Designing a nanobody against a Litoreibacter tissue inhibitor of metalloproteinase

A phenylalanine stands out on one strand of this site, with glutamates close by and a patch of leucine, methionine and valine beside it. The target is a tissue inhibitor of metalloproteinase from Litoreibacter, and the binder is a 118-residue nanobody.

Target sequence: MISRKITATTAALAALLALPLAAQTTQCTFTTECFESESCTDTSFSMAIEQTEGKTALVSDAETVTASVGGSDTVRVYVGVTDSAFHLMSRAADGTARYSTHLYEGPMVVSYLGNCEGAD

Starting nanobody: EVQLVESGGGLVQPGGSLTLSCAASGFTLSSYTVAWYRQAPGKKRELVAGISDLGSAAYMDSVKGRFTISRDNAKNSVYLQMNSLRAEDTAVYYCAAFSAGLSPKAYWGQGTLVTVSS

Folding the sequences together gives this model.
Amino acid sequence: MISRKITATTAALAALLALPLAAQTTQCTFTTECFESESCTDTSFSMAIEQTEGKTALVSDAETVTASVGGSDTVRVYVGVTDSAFHLMSRAADGTARYSTHLYEGPMVVSYLGNCEGAD
Amino acid sequence: EVQLVESGGGLVQPGGSLTLSCAASGFTLSSYTVAWYRQAPGKKRELVAGISDLGSAAYMDSVKGRFTISRDNAKNSVYLQMNSLRAEDTAVYYCAAFSAGLSPKAYWGQGTLVTVSS
Repeated sequence: MISRKITATTAALAALLALPLAAQTTQCTFTTECFESESCTDTSFSMAIEQTEGKTALVSDAETVTASVGGSDTVRVYVGVTDSAFHLMSRAADGTARYSTHLYEGPMVVSYLGNCEGAD
Repeated sequence: EVQLVESGGGLVQPGGSLTLSCAASGFTLSSYTVAWYRQAPGKKRELVAGISDLGSAAYMDSVKGRFTISRDNAKNSVYLQMNSLRAEDTAVYYCAAFSAGLSPKAYWGQGTLVTVSS
């Protein structure tokens, strides 16, 4: 009697359901940097938005900032607090992105204009 | 151990010139944006000029055409060339280095006094 085909089918379904959730990574590049919202210059700064296991972070080579997510149906907003700064980042579906930091050594605000790849 | 040090301040006549230097020790300036600020007695600290890590410069309107910011990464230094100095340029000048990104750092120098007076 060949009942073991059903068991193998159940194990295969369980394996499919147990597939690890892939981290979602969105790359953002900022090419304009403005000090105190006035003196703007060209720059090259990149970060990623990573979602893993229901958590969201802003990530660079050197740092990970845990972020809370909010916003509207059309603009996603990310807020992080670290030992050195308060971080605010927003993105739209068309890739438009804005990022600012409020440094505790200050006060001083630095703002960035750029784009993120893709929409969620 | 980590320092920004300004130098080149002094007494100068109206219409004169000075070059300020901002030298870093204990860290590498090449990835930092550097800005010059100034504070006159009884006034708020104000931004004067900035230079990005890519070498792009920006200036406040009050100094455009008279001041030039430059960087020399090989010497780990930033310079402010100040020409056509006026009495209103009298202030303590500070350099600040800012590392952009998710772990921003800011370093401030102690300042150098510029006095423009006959």

All structures and binding effects here are computed, and however plausible, none has been measured. Numbering is sequential along each chain, with no antibody scheme.

At the start, the binder's CDR1 loop meets target Glu33 and Phe35, CDR2 follows the stretch from target Ser39 to Ser44, and CDR3 covers a largely hydrophobic surface. Each trial is built on and compared with the template, meaning the best design so far.

Trial 1. Q: What does Gly101Ser do in the binder's CDR3? A: The design ranks better and becomes the template. Glycine's backbone hydrogen bond to target Tyr99 goes, and serine only grazes target Phe45, Glu63 and Tyr99. The benefit may be indirect, since binder Tyr37 gains a hydrogen bond to target Glu36 and binder Ala100 settles against target Phe45.

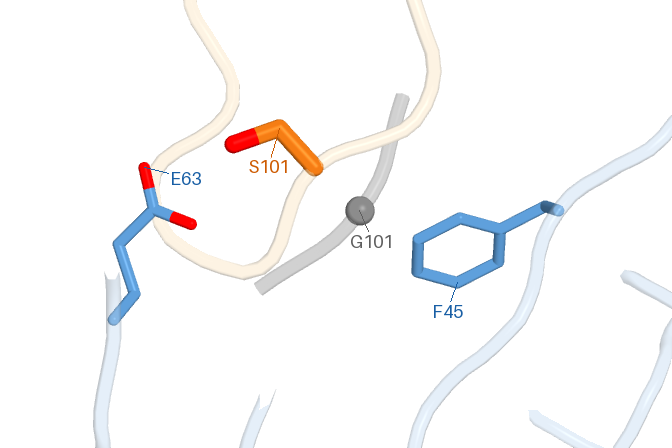
Gly101Ser near target Phe45 and Glu63, with the old residue gray, the new side chain orange and target residues blue. Throughout, dashed lines are the polar contacts of just the one model drawn; the description keeps to bonds found in a majority of the models.

Trial 2. Q: How does Pro104Val fare in CDR3? A: It ranks far worse, so the template stays. Proline rests against target Ala85 and Leu103, whereas the valine variant cannot be placed reliably. Valine is also hydrophobic, which suggests that the shape of the proline ring, or its restraint on the backbone, is what matters.

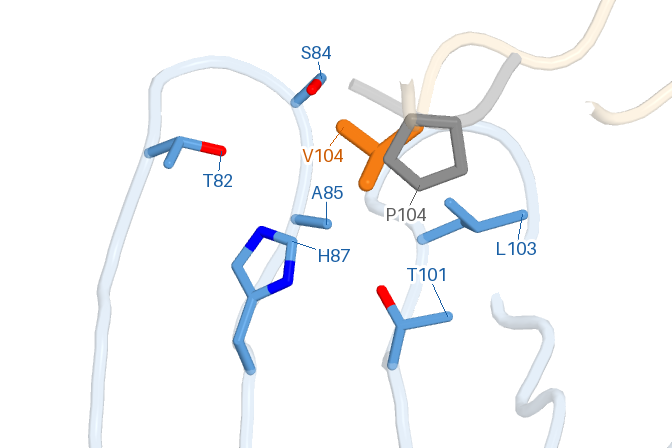
Pro104Val with target Ser84, Ala85, His87 and Leu103.

Trial 3. Q: What follows from Ser52Gly and Leu54Tyr in CDR2? A: Predicted binding is far weaker. In the template, binder Ser52 hydrogen-bonds to the backbone of target Asp42, and binder Leu54 lies against target Asp42 and Thr43. The variant has no dependable pose. Either the missing hydroxyl or the bulky ring could be responsible.

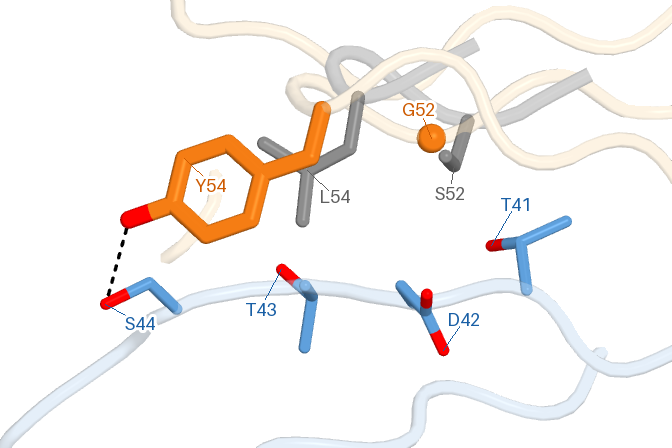
Ser52Gly and Leu54Tyr beside target Thr41, Asp42, Thr43 and Ser44.

Trial 4. Q: What about Thr33Ser, Ala58Ser and Ser101Gly, one in each CDR? A: The modelled interface deteriorates. Binder Ser33 keeps threonine's contacts with target Glu33 and Phe35, and binder Ser58 hydrogen-bonds to target Ser39, where alanine simply packed. Binder Gly101 recovers its bond to target Tyr99, but binder Ala100 leaves target Phe45. Reversing trial 1 is a plausible cause, though it is not isolated here.

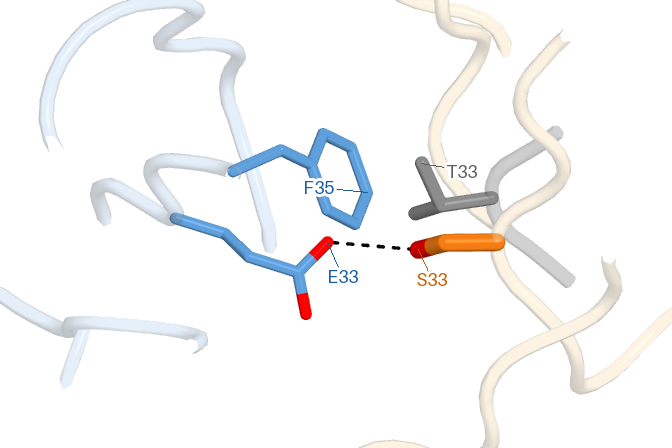
Thr33Ser next to target Glu33 and Phe35.

Trial 5. Q: How do Gly50Leu and Ser56Arg in CDR2 combine with Leu102Asp in CDR3? A: Together they rank worse. Binder Leu50 adds packing on target Phe35, Ser39 and Thr41, and binder Arg56 forms a salt bridge with target Asp42. However, binder Leu102 had nestled among target residues including Met47, Leu58 and Val65, while aspartate only brushes target Ala62. Binder Pro104 also loses its packing, so the CDR3 losses may outweigh the CDR2 gains.

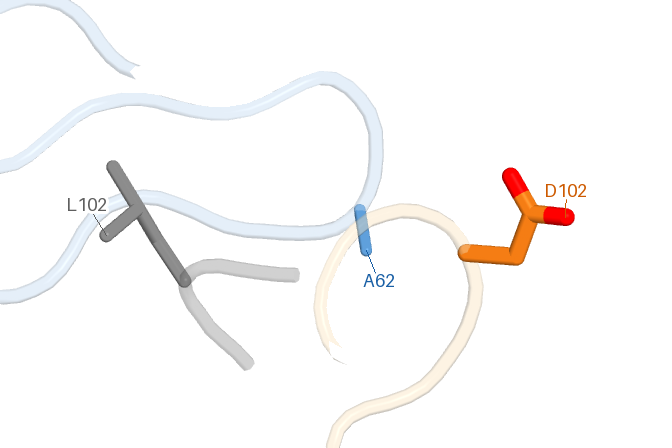
Leu102Asp near target Ala62, with the old binder laid onto the new pose.

Trial 6. Q: What happens when Gly50Leu is paired with Pro104Glu? A: The pair ranks far worse. No trustworthy pose emerges to compare with the template, where binder Gly50 skims target Thr41 and binder Pro104 meets target Ala85 and Leu103. Trial 2 casts suspicion on losing the proline, and a charge should suit those nonpolar partners poorly, but the leucine may contribute.

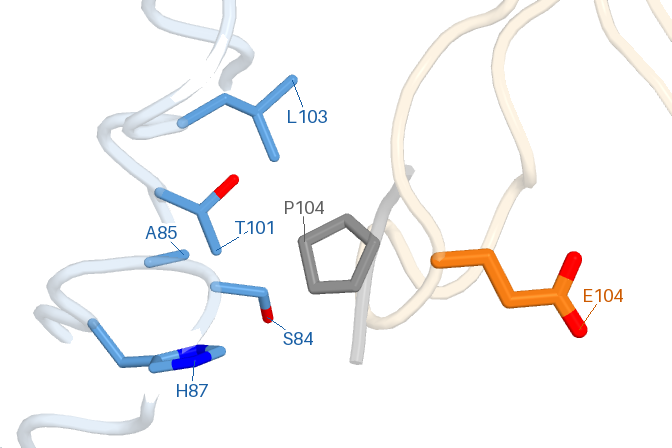
Pro104Glu with target Ala85, His87, Thr101 and Leu103.

Trial 7. Q: What is the effect of Leu54Lys alone? A: Predicted binding becomes much weaker. Leucine had packed against target Asp42 and Thr43, and with lysine the binder's position is uncertain. A positive charge might seem to suit the aspartate, but the result suggests that this spot prefers leucine's branched, nonpolar shape.

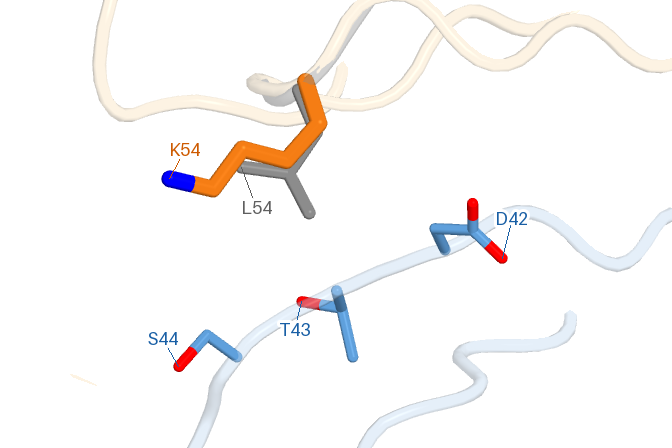
Leu54Lys near target Asp42, Thr43 and Ser44, with the variant laid onto the earlier pose.

Trial 8. Q: How do Thr33Ser in CDR1 and Ala106Leu in CDR3 fare? A: The modelled interface improves greatly, and both mutations enter the template. Binder Ser33 preserves the contacts with target Glu33 and Phe35. Where alanine reached only target Met108, binder Leu106 also covers target Leu103 and Glu105, and this wider packing is the likelier explanation. Elsewhere, binder Ser56 gains a hydrogen bond to the backbone of target Asp42, while binder Phe98 leaves target Met108.

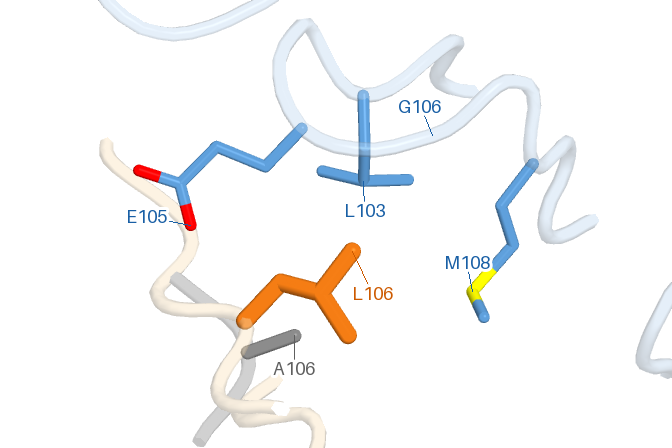
Ala106Leu with target Leu103, Glu105, Gly106 and Met108.

Trial 9. Q: What do Ala100Ser, Leu102Tyr and Pro104Ile do to CDR3? A: The design ranks far worse. Binder Ser100 keeps target Phe45 but loses Tyr112. Binder Tyr102 makes no lasting contact where leucine packed broadly, and binder Ile104 merely grazes target Leu103. The loop appears to loosen, and a new hydrogen bond from binder Asp53 to target Thr43 does not compensate.

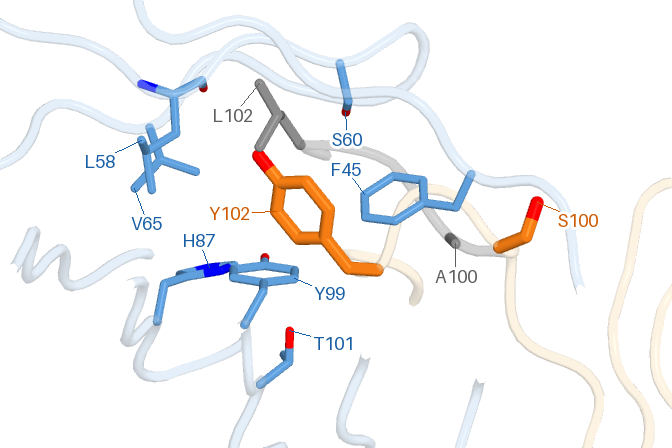
Leu102Tyr and Ala100Ser near target Phe45, Leu58, Val65 and Tyr99, with the old binder laid onto the new pose.

Trial 10. Q: What comes of Phe98Ala in CDR3? A: Predicted binding is weaker. The binder's ring spans target Phe35, Thr101, Leu103 and Val110, while alanine reaches only Phe35. Although binder Leu102 picks up target Phe45, a methyl group probably leaves too much of the hydrophobic patch uncovered.

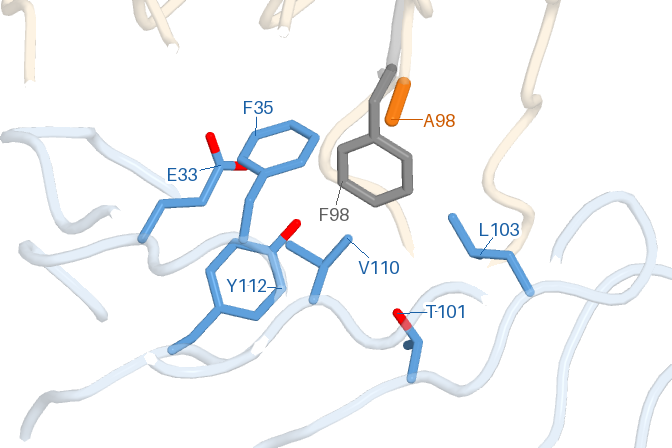
Phe98Ala with target Phe35, Thr101, Leu103 and Val110.

Trial 11. Q: How does CDR2 respond to Leu54Thr, Ser56Lys and Ala58Tyr? A: The modelled interface deteriorates sharply. Binder Thr54 still meets target Thr43, binder Lys56 swaps a backbone hydrogen bond for a salt bridge with target Asp42, and binder Tyr58 reaches target Thr41 as well as Ser39. Yet binder Ser33 and Ala35 lose target Phe35, and binder Tyr37 loses its bond to target Glu36. The larger side chains may shift the binder off that strand.

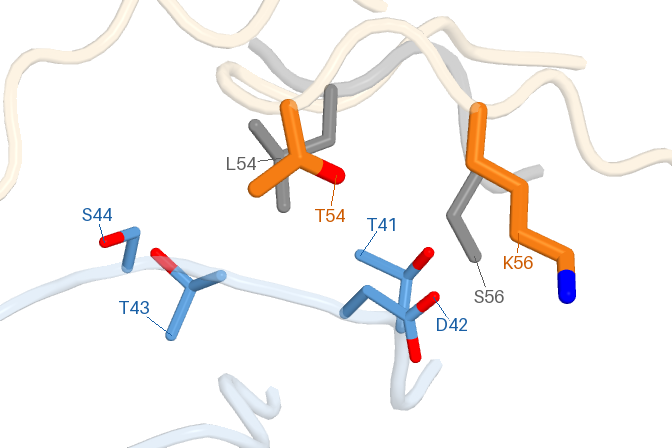
Leu54Thr and Ser56Lys beside target Thr41, Asp42, Thr43 and Ser44.

Trial 12. Q: What results from Ser33Tyr, Ser52Asp and Ala100Glu across the CDRs? A: This variant ranks far worse. It has no reliable placement, so only the old contacts offer clues. Binder Ser33 bonded to target Glu33, binder Ser52 to the backbone of target Asp42, and binder Ala100 sat against target Phe45 and Tyr112. Crowding is plausible, as is repulsion between the new carboxylates and an acidic site.

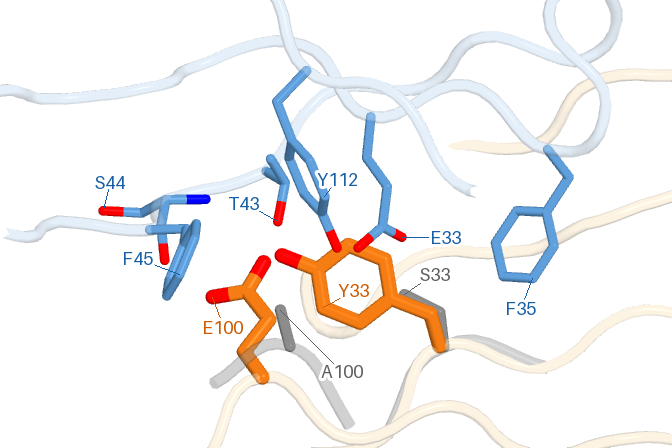
Ala100Glu and Ser33Tyr near target Glu33, Phe35, Phe45 and Tyr112, with the variant laid onto the earlier pose.

Trial 13. Q: What does Ala35Phe do in the binder's CDR1? A: It makes predicted binding far weaker. Both side chains touch the target's own Phe35, but the binder's framework loses contacts: Tyr37 with target Glu36, Arg45 with the backbone of target Pro107, and Leu47 with target Phe35. The added ring probably acts as a wedge between closely fitting surfaces.

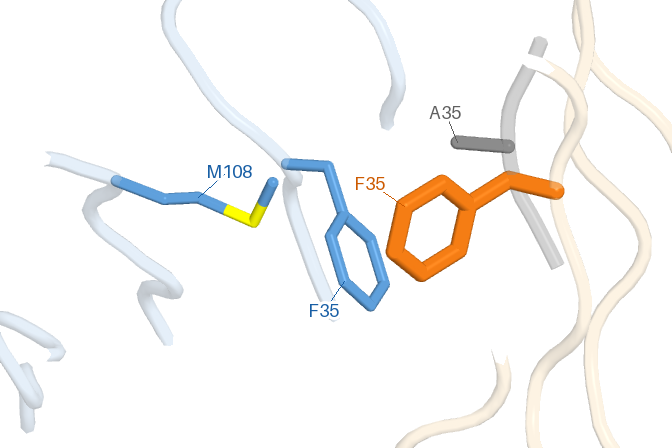
Binder Ala35Phe with target Phe35 and Met108.

Trial 14. Q: What about Ala58Ser in CDR2 with Leu102Gln and Leu106Ala in CDR3? A: The combination ranks better and becomes the template. Binder Ser58 adds a hydrogen bond to its packing on target Ser39. Binder Leu54, Ser101 and Pro104 gain target Asp42, Phe45 and Glu63, respectively. Against that, both leucines' packing gives way to glancing contacts, binder Ser56 leaves target Asp42, and binder Pro104 leaves target Ala85. The contacts do not readily explain the gain.

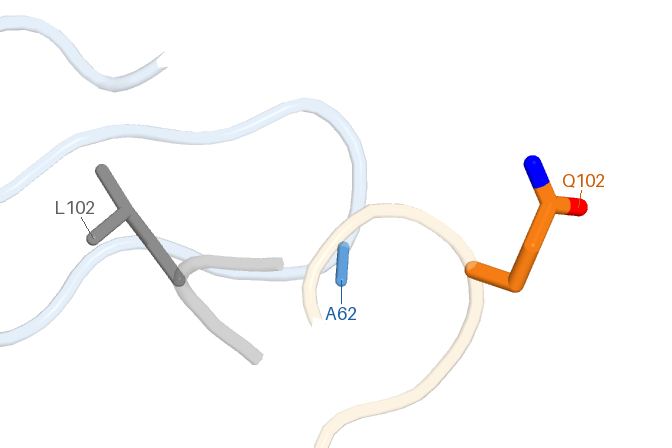
Leu102Gln near target Ala62, with the old binder laid onto the new pose.

Trial 15. Q: How does Ser56Asp fare in CDR2? A: Predicted binding is about the same, and the template keeps serine. Both residues rest on target Thr41. Aspartate adds a hydrogen bond to the backbone of target Asp42 but brings two negative charges together, so the effects may cancel.

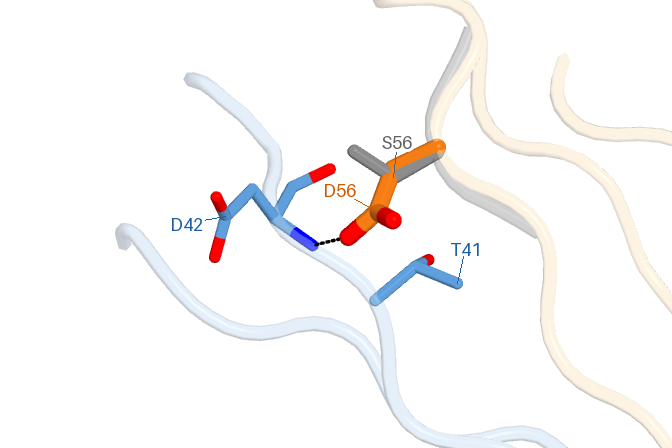
Ser56Asp beside target Thr41 and Asp42.

Trial 16. Q: What happens with Ser103Trp, Lys105Phe and Ala106Trp in CDR3? A: The modelled interface deteriorates markedly. Binder Trp103, like serine, only skims target Ala62. The other two rings make firmer contact than their predecessors: binder Phe105 with target Ala62 and Glu63, and binder Trp106 with target Ser84, Leu103 and Glu105, hydrogen-bonding to the last. However, binder Ser101 loses target Phe45 and binder Pro104 loses target Glu63, hinting that the bulk displaces the loop.

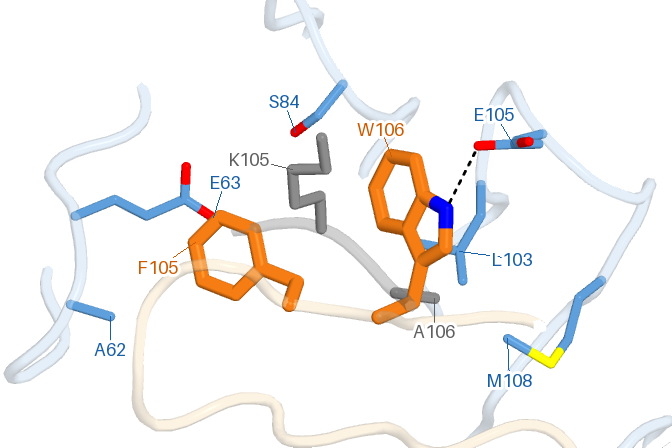
Ala106Trp and Lys105Phe with target Ala62, Glu63, Ser84, Leu103 and Glu105.

Trial 17. Q: What is the effect of Ser58Asn in CDR2? A: The ranking hardly moves, so serine stays. Its hydrogen bond to target Ser39 gives way to light contacts from target Glu38 to Thr41. Binder Met60 gains target Ser39, while binder Ser101 loses target Phe45. That hydrogen bond therefore seems dispensable.

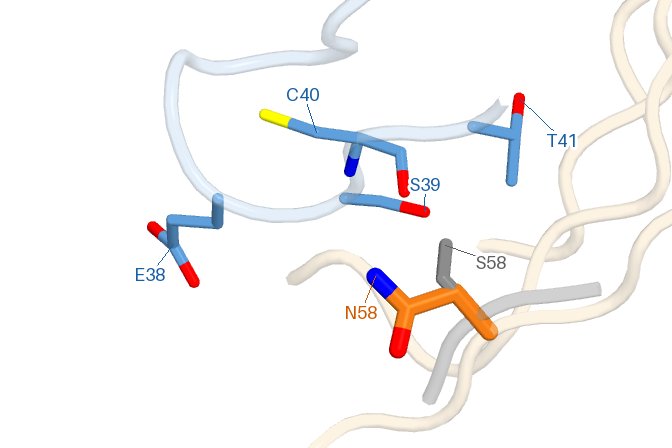
Ser58Asn along target Glu38, Ser39, Cys40 and Thr41.

Trial 18. Q: How do Ala96Trp and Lys105Phe fare in CDR3? A: They rank far worse. Alanine scarcely reached target Met108, whereas binder Trp96 presses on target Phe35, Leu103, Met108 and Val110. Binder Phe105 replaces lysine's light contacts with packing on target Glu63 and Ser84. Meanwhile, binder Trp108 loses its hydrogen bond and packing with target Glu105, and binder Pro104 loses target Glu63. The new rings seem to displace more useful contacts.

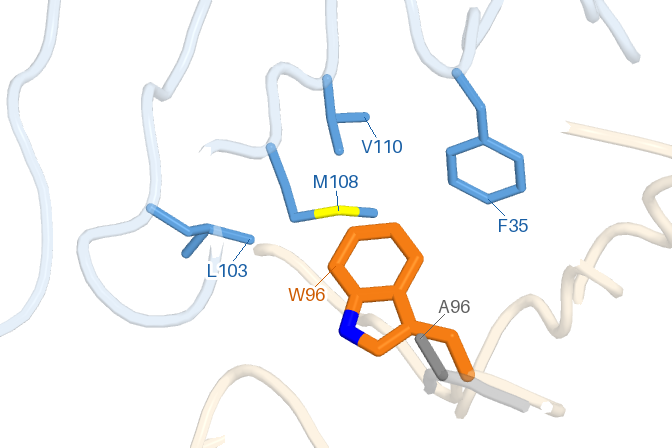
Ala96Trp with target Phe35, Leu103, Met108 and Val110.

The best design overall comes from trial 14 and ranks far better than the start, with a confidently predicted interface. It carries Thr33Ser, Ala58Ser, Gly101Ser and Leu102Gln, with position 106 back at alanine.

Final nanobody: EVQLVESGGGLVQPGGSLTLSCAASGFTLSSYSVAWYRQAPGKKRELVAGISDLGSASYMDSVKGRFTISRDNAKNSVYLQMNSLRAEDTAVYYCAAFSASQSPKAYWGQGTLVTVSS

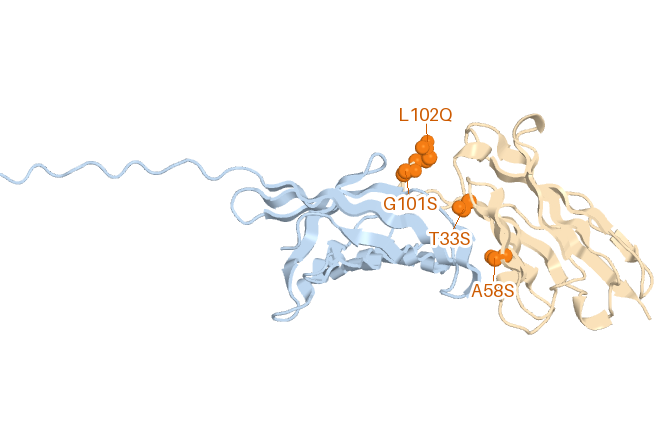
The final complex, with the target pale blue, the binder pale orange and side chains that differ from the start as orange spheres.

The predictions favor a binder that fits closely around target Phe35, with small Ser33 and Ala35 supported by framework Leu47 and Tyr37, the latter hydrogen-bonded to target Glu36. Framework Arg45 and Trp108 bond to the backbone of target Gly106 and Glu105. In CDR2, they favor Leu54 against target Asp42 and Thr43, with Ser52 supplying a hydrogen bond. Compact polar residues suit binder positions 56 and 58.

In CDR3, the predictions favor aromatic Phe98 over target Thr101, Leu103 and Val110, small Ala100 and Ser101 beside target Phe45, and proline at 104. Leucines at binder positions 102 and 106 pack well, yet the best design does without them. The predictions argue against a large ring at binder position 35, lysine at 54, and shrinking 98. More tentatively, since those mutations came in groups, they discourage extra aromatic bulk or negative charge in CDR3. On this target, added contacts often rank worse when existing ones are lost along the way.